Interviewer: The target is an HTH araC/xylS-type domain-containing protein from a Blastocatellia bacterium.

Target sequence: MDRRVFHVKQKLSQYLGRSWSVEEMAEEVGMSASHFQHLFKEEIGITPKAYLQSLRLEKARELLADSNRFLLIKEIALQVGLLNASHFTSAFKAKFGVSPSKFRDQHAKIHQSNPQDGQK

Starting binder: SGDEEALEEARLRFALYMLELAKDFREGELSEEEIRDIIEDAIREAEFYLRHKGVSPEKIEEFRRQRREEMDRQPLEEFFEENRRRVEEALNQ

The predicted pose of the binder on its target:
């Protein structure tokens, strides 16, 4: 893997909640946005923005599954840097097949959800 | 009461989110089907909040019924306008 692509991947993982433009990503490694996008896609197989969104959605899924935390979906979206909550909900459903709140409900029922009162 | 405080908070948070969603609806970025799915998700989120606050199941069910009825009885444009007015009234307090 190209050293510059590896560096940006590490920065994105460390600072998921930060606002990132492709220009800012390219600046981390002294490249133009256009050249960086082509290099990143060649090395990773998807665009830098698509990669960042995938990282953010995976982290959001981890937070939704964490039964030791009470976090609202809007708070989770903010923590992972997905500021538009409706686009977060749509993208989460597209990637994982269920909405964020439905995923959380299903996960809670499997582990330690409501005591058989039938509320869904 | 604690229940009424949590219910008022849930109503306001829901209405504020509907304002944001109304923009996405008007801009055509999401289909009407996607918008309706997101509204149902927002109702589930509010129920989760209310359960965490210890609100009685009967009051949570009434909250859910009211939100779902509001969405179902009218076109989305009127649903969003109703929620916009609710926010304006709360801010003018």
């Amino acid at each position: 893997m190209d050293r510059r692509v590896f560096h940006v991947k590490q920065k994105l993982s460390q600072y998921l909640g930060r606002s990132w433009s492709v220009e800012e990503m390219a600046e981390e490694v002294g490249m133009s946005a256009s050249h960086f996008q082509h290099l990143f896609k060649e090395e990773i197989g998807i665009t830098p923005k698509a990669y960042l969104q995938s990282l953010r959605l995976e982290k959001a899924r981890e937070l939704l599954a964490d039964s030791n935390r009470f976090l609202l979906i809007k708070e989770i979206a903010l923590q992972v840097g997905l500021l538009n909550a409706s686009h977060f909900t749509s993208a989460f459903k597209a990637k994982f097949g269920v909405s964020p709140s439905k995923f959380r409900d299903q996960h809670a029922k499997i582990h330690q959800s409501n005591p058989q009162d039938g509320q869904k | 009461s604690g229940d009424e405080e949590a219910l008022e908070e849930a109503r306001l948070r829901f209405a504020l989110y509907m304002l944001e969603l109304a923009k996405d609806f008007r801009e055509g970025e999401l289909s009407e089907e996607e918008i309706r799915d997101i509204i149902e998700d927002a109702i589930r989120e509010a129920e989760f909040y209310l359960r965490h606050k210890g609100v009685s199941p009967e009051k949570i069910e009434e909250f859910r019924r009211q939100r779902r009825e509001e969405m179902d009885r009218q076109p989305l444009e009127e649903f969003f306008e109703e929620n916009r007015r609710r926010v304006e009234e709360a801010l003018n307090q």

Designer: Every structure and binding outcome here is computed, and none is measured.

Interviewer: The first candidate is E45→M, in the binder's second helix. What does the glutamate touch?

Designer: It rests against the target's L72 and I73, hydrogen-bonds to the I73 backbone and forms a salt bridge with R104. The mutant scores far below the starting design, and no reliable bound arrangement emerges. Methionine is greasy enough for those neighbors but cannot replace the carboxylate, so the lost polar anchoring is probably to blame.

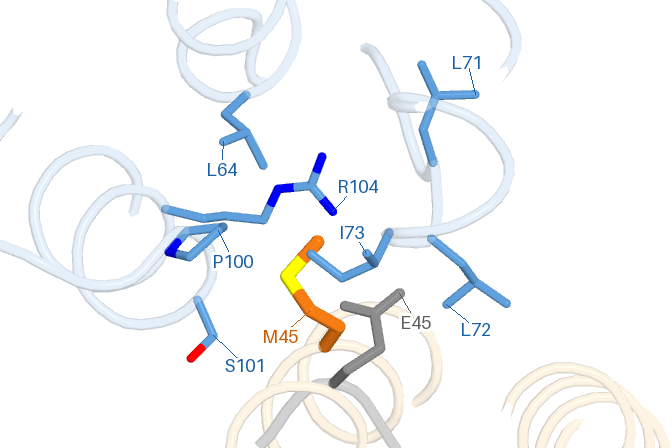
E45→M near the target's L72, I73 and R104, with the old side chain gray, the new one orange and target residues blue. These views use one predicted model apiece and draw its polar contacts as dashes; the description keeps to bonds found in a majority of the models.

Interviewer: What about L21→M, in the first helix?

Designer: The leucine only grazes the target's S86. With methionine the modelled interaction gets weaker, so the starting design remains the incumbent. The new side chain actually sits more fully against S86, which leaves the decline unexplained.

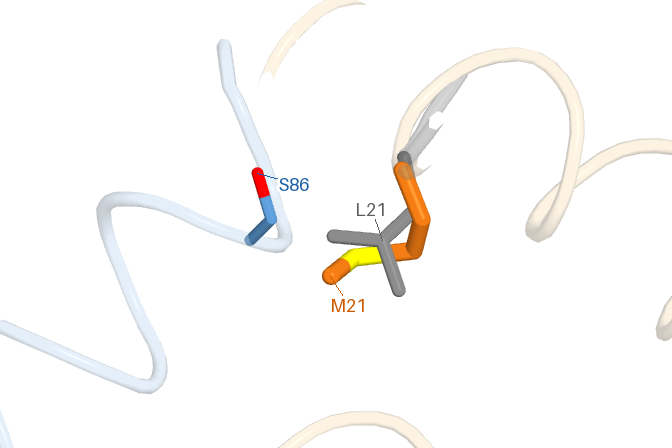
L21→M beside the target's S86.

Interviewer: How does I38→Q fare?

Designer: This second-helix isoleucine lies against the target's S86 and T89. The candidate scores level with the incumbent and isn't kept. Glutamine retains both contacts and adds hydrogen bonds to S90 and the S86 backbone. However, the binder's Y17 loses its own bond to that backbone, and L30 and D41 each give up a contact, so gains and losses may cancel.

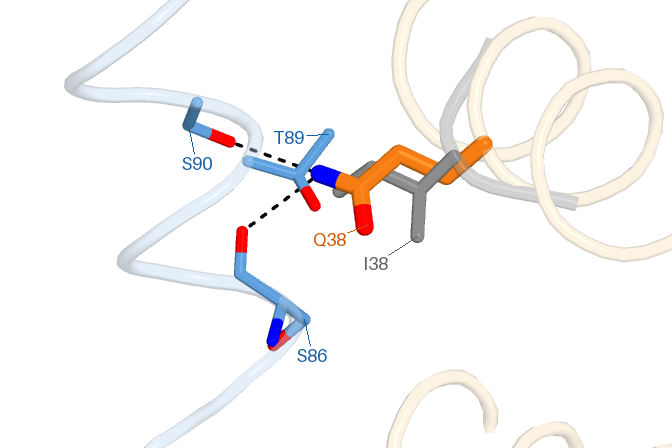
I38→Q with the target's S86, T89 and S90.

Interviewer: And if that tyrosine is mutated, with Y17→T?

Designer: From the first helix, Y17 reaches the target's A85 and hydrogen-bonds to the S86 backbone. Threonine scores below the incumbent. It makes no lasting contact, and the binder's L30 also leaves the target's H87. The side chain seems too short to span the gap.

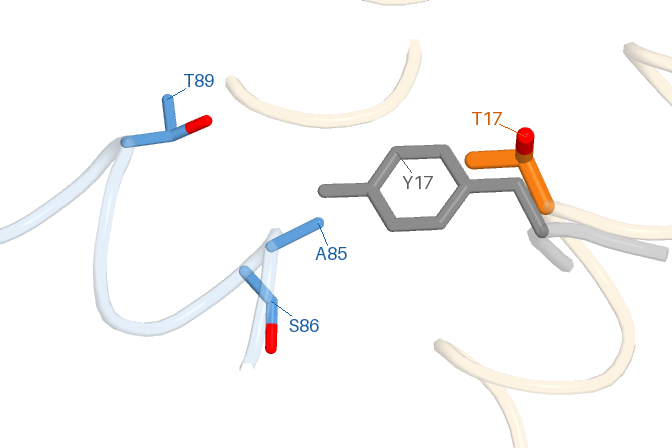
Y17→T facing the target's A85, S86 and T89.

Interviewer: What happens with H52→S?

Designer: The histidine, late in the second helix, leans on the target's F70. The modelled interaction weakens with this mutation. Serine hardly reaches F70, probably because it lacks the broad surface that a ring offers an aromatic neighbor.

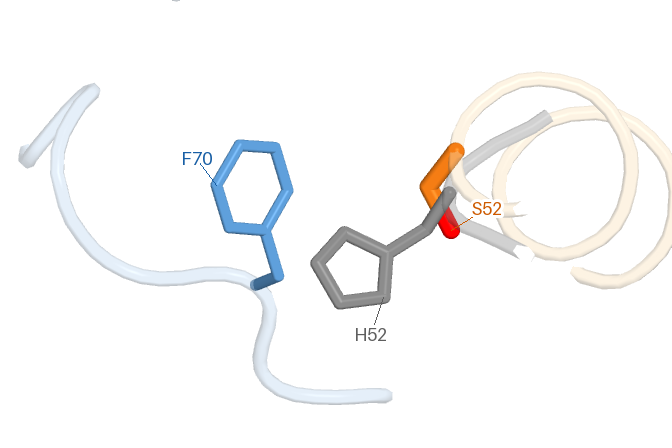
H52→S next to the target's F70.

Interviewer: Next is D37→K. Does the aspartate have a partner?

Designer: It forms a salt bridge from the second helix to the target's K93. The candidate falls far below the incumbent, and the prediction settles on no dependable complex. A plausible cause is that lysine puts one positive charge opposite another, turning attraction into repulsion.

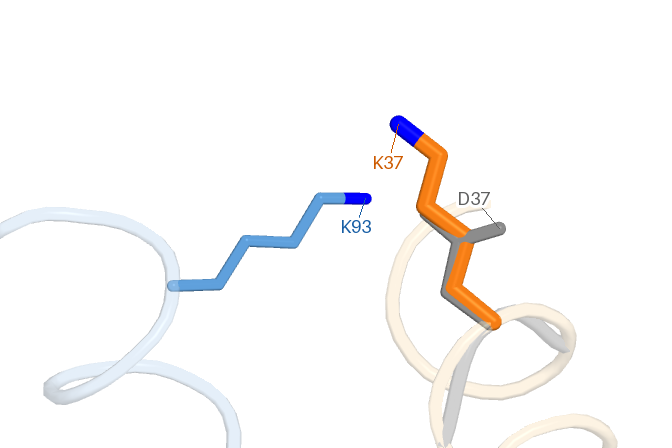
D37→K, overlaid on the earlier design's pose, near the target's K93.

Interviewer: What does F48→Q do?

Designer: The phenylalanine, also in the second helix, sits against the target's F70 and R104. Here the modelled interaction gets much stronger, and this candidate becomes the incumbent. Glutamine keeps both contacts and hydrogen-bonds to R104, D105 and the S101 backbone. Its amide can both donate and accept hydrogen bonds, which likely suits this polar patch better than a hydrocarbon ring. Elsewhere, the binder's R13 meets the target's L72, while E45 loses its salt bridge to R104.

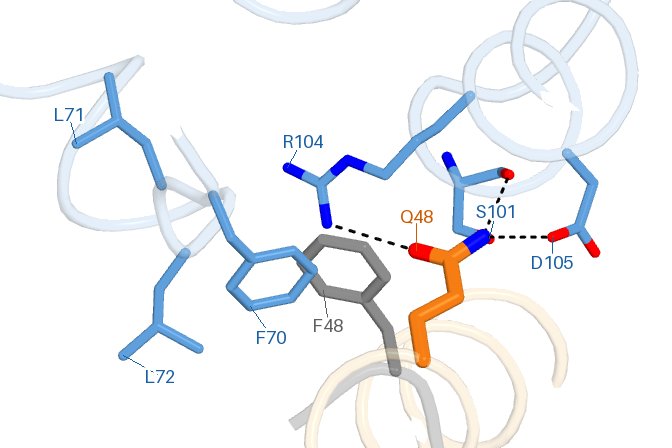
F48→Q among the target's F70, S101, R104 and D105.

Interviewer: With Q48 carried forward, how about D37→F?

Designer: The aspartate is still paired with the target's K93. Phenylalanine scores about the same, so the incumbent stays. The ring lies against T89, K93 and S99, and that packing may make up for the salt bridge. This suggests the earlier lysine suffered from its positive charge more than from the missing aspartate.

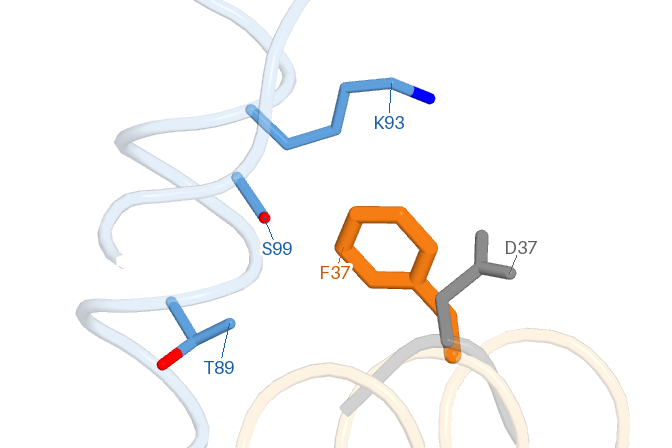
D37→F with the target's T89, K93 and S99.

Interviewer: And E45→N?

Designer: The glutamate now touches the target's L72 and I73 and bonds to the I73 backbone. The modelled interaction becomes far weaker. Asparagine still touches I73 and finds a hydrogen bond to R104, but loses L72 and the backbone bond. Methionine has length and asparagine has polarity, so the site appears to need both, perhaps with the negative charge too.

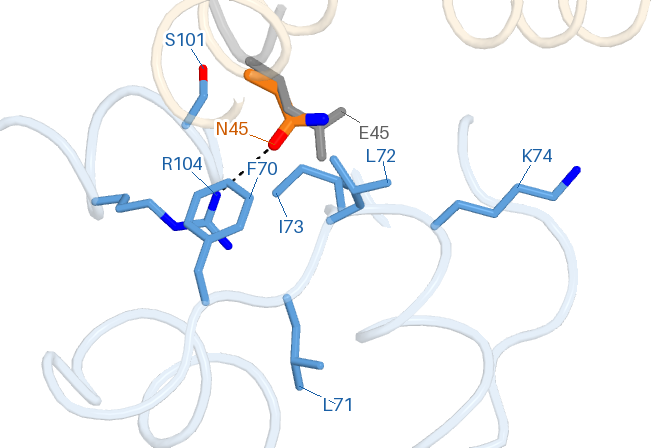
E45→N near the target's L72, I73 and R104.

Interviewer: What comes of R36→K?

Designer: This second-helix arginine has no persistent contact with the target. The modelled interaction is essentially unchanged, and the mutation isn't adopted. Lysine makes no such contact either, and preserving the charge away from the interface presumably disturbs little.

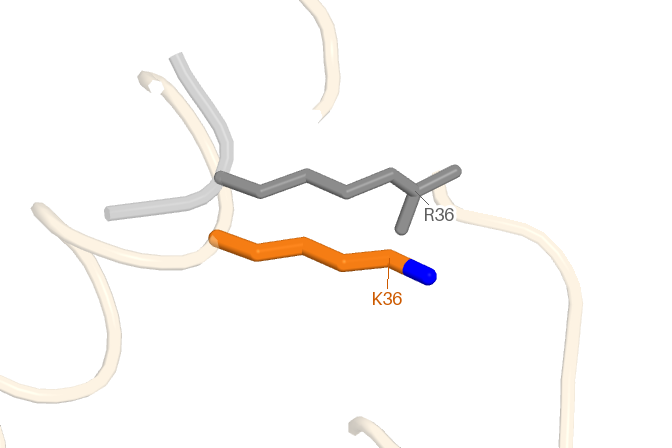
R36→K, with no target residue close enough to be drawn.

Interviewer: How does I38→L compare?

Designer: Isoleucine contacts the target's S86 and T89, and its isomer scores below it. Leucine touches the same pair, but the binder's Y17 loses its bond to the S86 backbone, L30 leaves H87, and D41 stops packing against S101. The different branching may nudge these neighbors out of place without adding hydrogen bonds, as glutamine does.

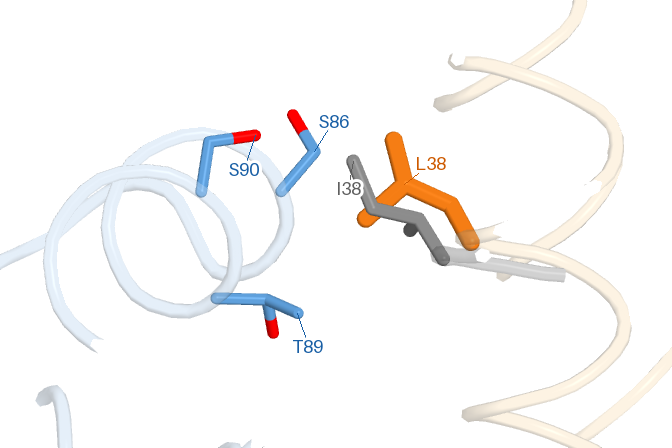
I38→L beside the target's S86, T89 and S90.

Interviewer: What about Y17→L?

Designer: In the incumbent, the tyrosine covers the target's A85 and S86 and bonds to the S86 backbone. Leucine makes the modelled interaction weaker. It merely brushes A85 and has no hydroxyl to offer. Together with the threonine result, this suggests the position benefits from tyrosine's long ring and polar tip.

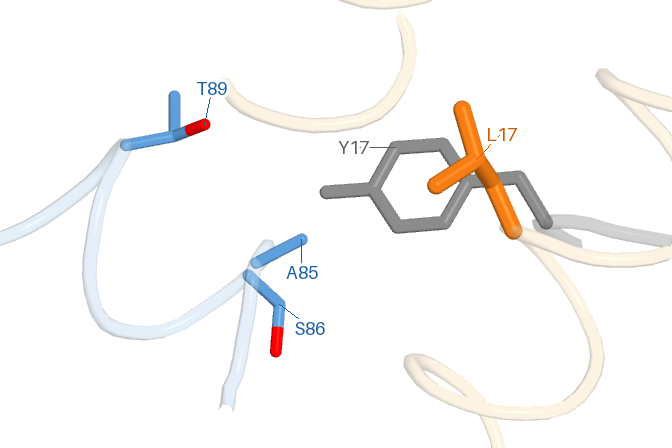
Y17→L facing the target's A85, S86 and T89.

Interviewer: Does D24→E change anything?

Designer: The first-helix aspartate hydrogen-bonds to the target's S86. The candidate scores on a par with the incumbent, which stays. The longer glutamate bonds to N84 and H87 instead, and rests against H87. With several polar partners nearby, one arrangement seems about as good as another.

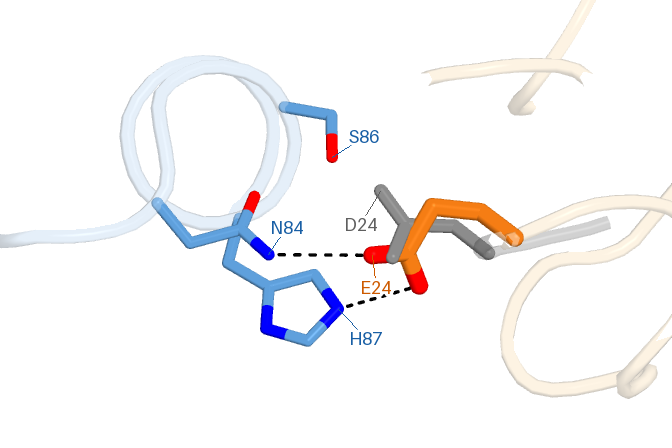
D24→E with the target's N84, S86 and H87.

Interviewer: And I38→A?

Designer: That replaces the side chain lying against the target's S86 and T89. The candidate scores far below the incumbent. Alanine scarcely reaches T89, and the binder's E29 loses its hydrogen bond to H87. A lone methyl probably leaves a gap that the larger residues fill.

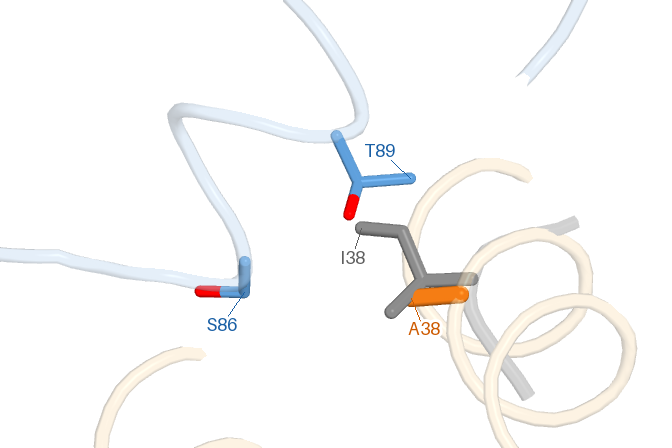
I38→A opposite the target's S86 and T89.

Interviewer: What is at stake in D41→E?

Designer: This second-helix aspartate nestles against the target's T89, S99 and S101, with hydrogen bonds to both serines, some involving backbone atoms. The modelled interaction gets much weaker. Glutamate preserves most of these bonds, but its own backbone no longer bonds to S101, it stops packing against S99, and the binder's I38 loses T89. The extra methylene may hold the helix slightly away from a closely fitted site.

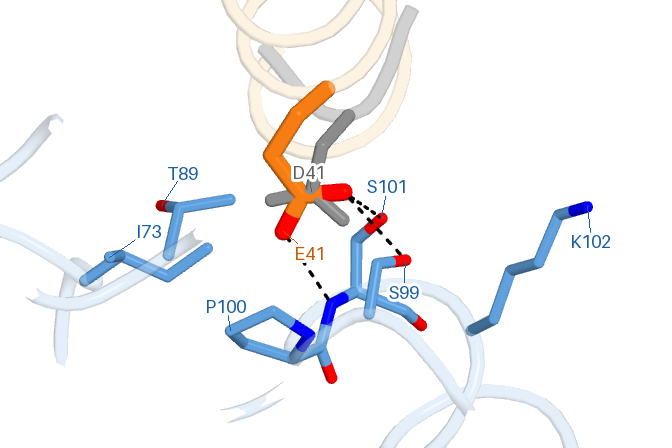
D41→E near the target's T89, S99, P100 and S101.

Interviewer: How does L30→F do?

Designer: The leucine sits in the loop between the binder's first two helices and touches the target's H87. Phenylalanine scores above the incumbent and takes its place. The ring spreads across S86, H87 and S90, and that wider coverage likely outweighs the contact that the binder's I38 loses with T89.

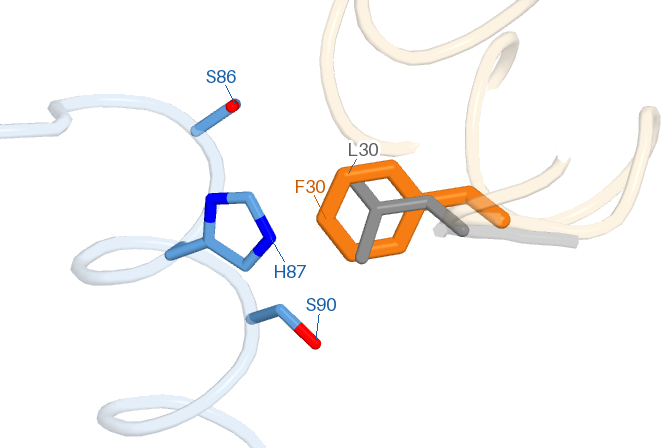
L30→F against the target's S86, H87 and S90.

Interviewer: With F30 and Q48 both in place, what about E20→K?

Designer: The glutamate makes a salt bridge from the first helix to the target's K74. The modelled interaction barely changes, and the incumbent stands. Lysine has no stable target contact, so the bridge apparently contributes little. Unlike at position 37, the flexible side chain may have room to avoid the like charge.

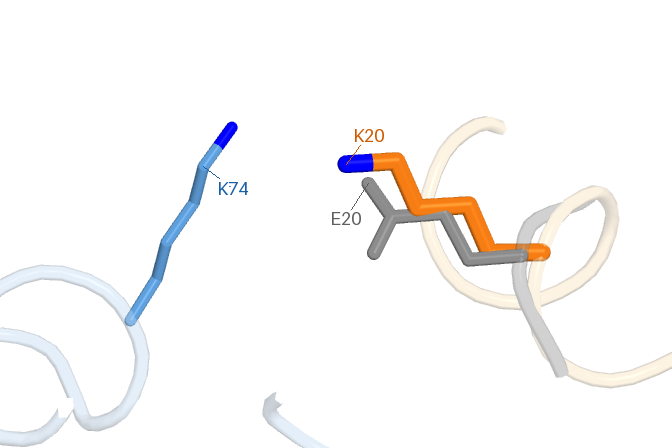
E20→K near the target's K74.

Interviewer: Which design comes out best overall?

Designer: The one carrying F48→Q + L30→F. It scores far above the starting design, and its interface is predicted with confidence.

Final binder: SGDEEALEEARLRFALYMLELAKDFREGEFSEEEIRDIIEDAIREAEQYLRHKGVSPEKIEEFRRQRREEMDRQPLEEFFEENRRRVEEALNQ

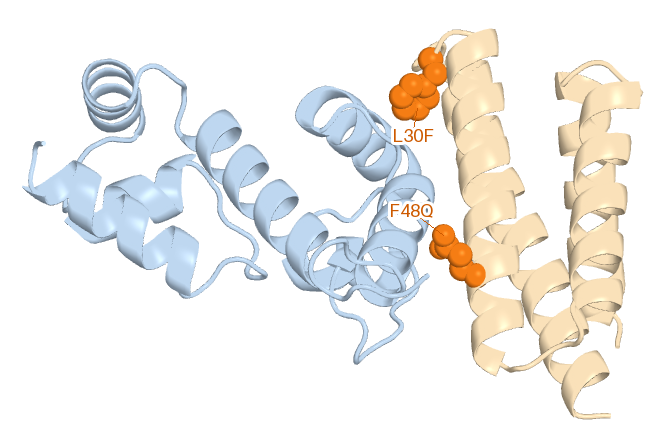
The final complex, with the target pale blue, the binder pale orange and the side chains changed by F48→Q + L30→F as orange spheres.

Interviewer: What does this target want from a binder?

Designer: The predictions favor a second helix anchored by precisely sized polar side chains. On the binder, that means a short aspartate at 41 for the target's S99 and S101, a glutamate at 45 reaching the I73 backbone, and a glutamine at 48 bonding with S101, R104 and D105. Around these, they favor rings: tyrosine at 17 against the target's A85 and S86, phenylalanine at 30 across S86, H87 and S90, and histidine at 52 against F70. Position 38 needs well-fitting bulk beside S86 and T89, which isoleucine or glutamine supplies.

Binder positions 20, 24 and 36 tolerate the substitutions tried, and 37 accepts aspartate or phenylalanine. The predictions argue against a positive charge there facing the target's K93, against smaller side chains at 17, 38 or 52, and against giving up the glutamate at 45. Even conservative swaps call for care, since D41→E, I38→L and L21→M all weaken the modelled interaction.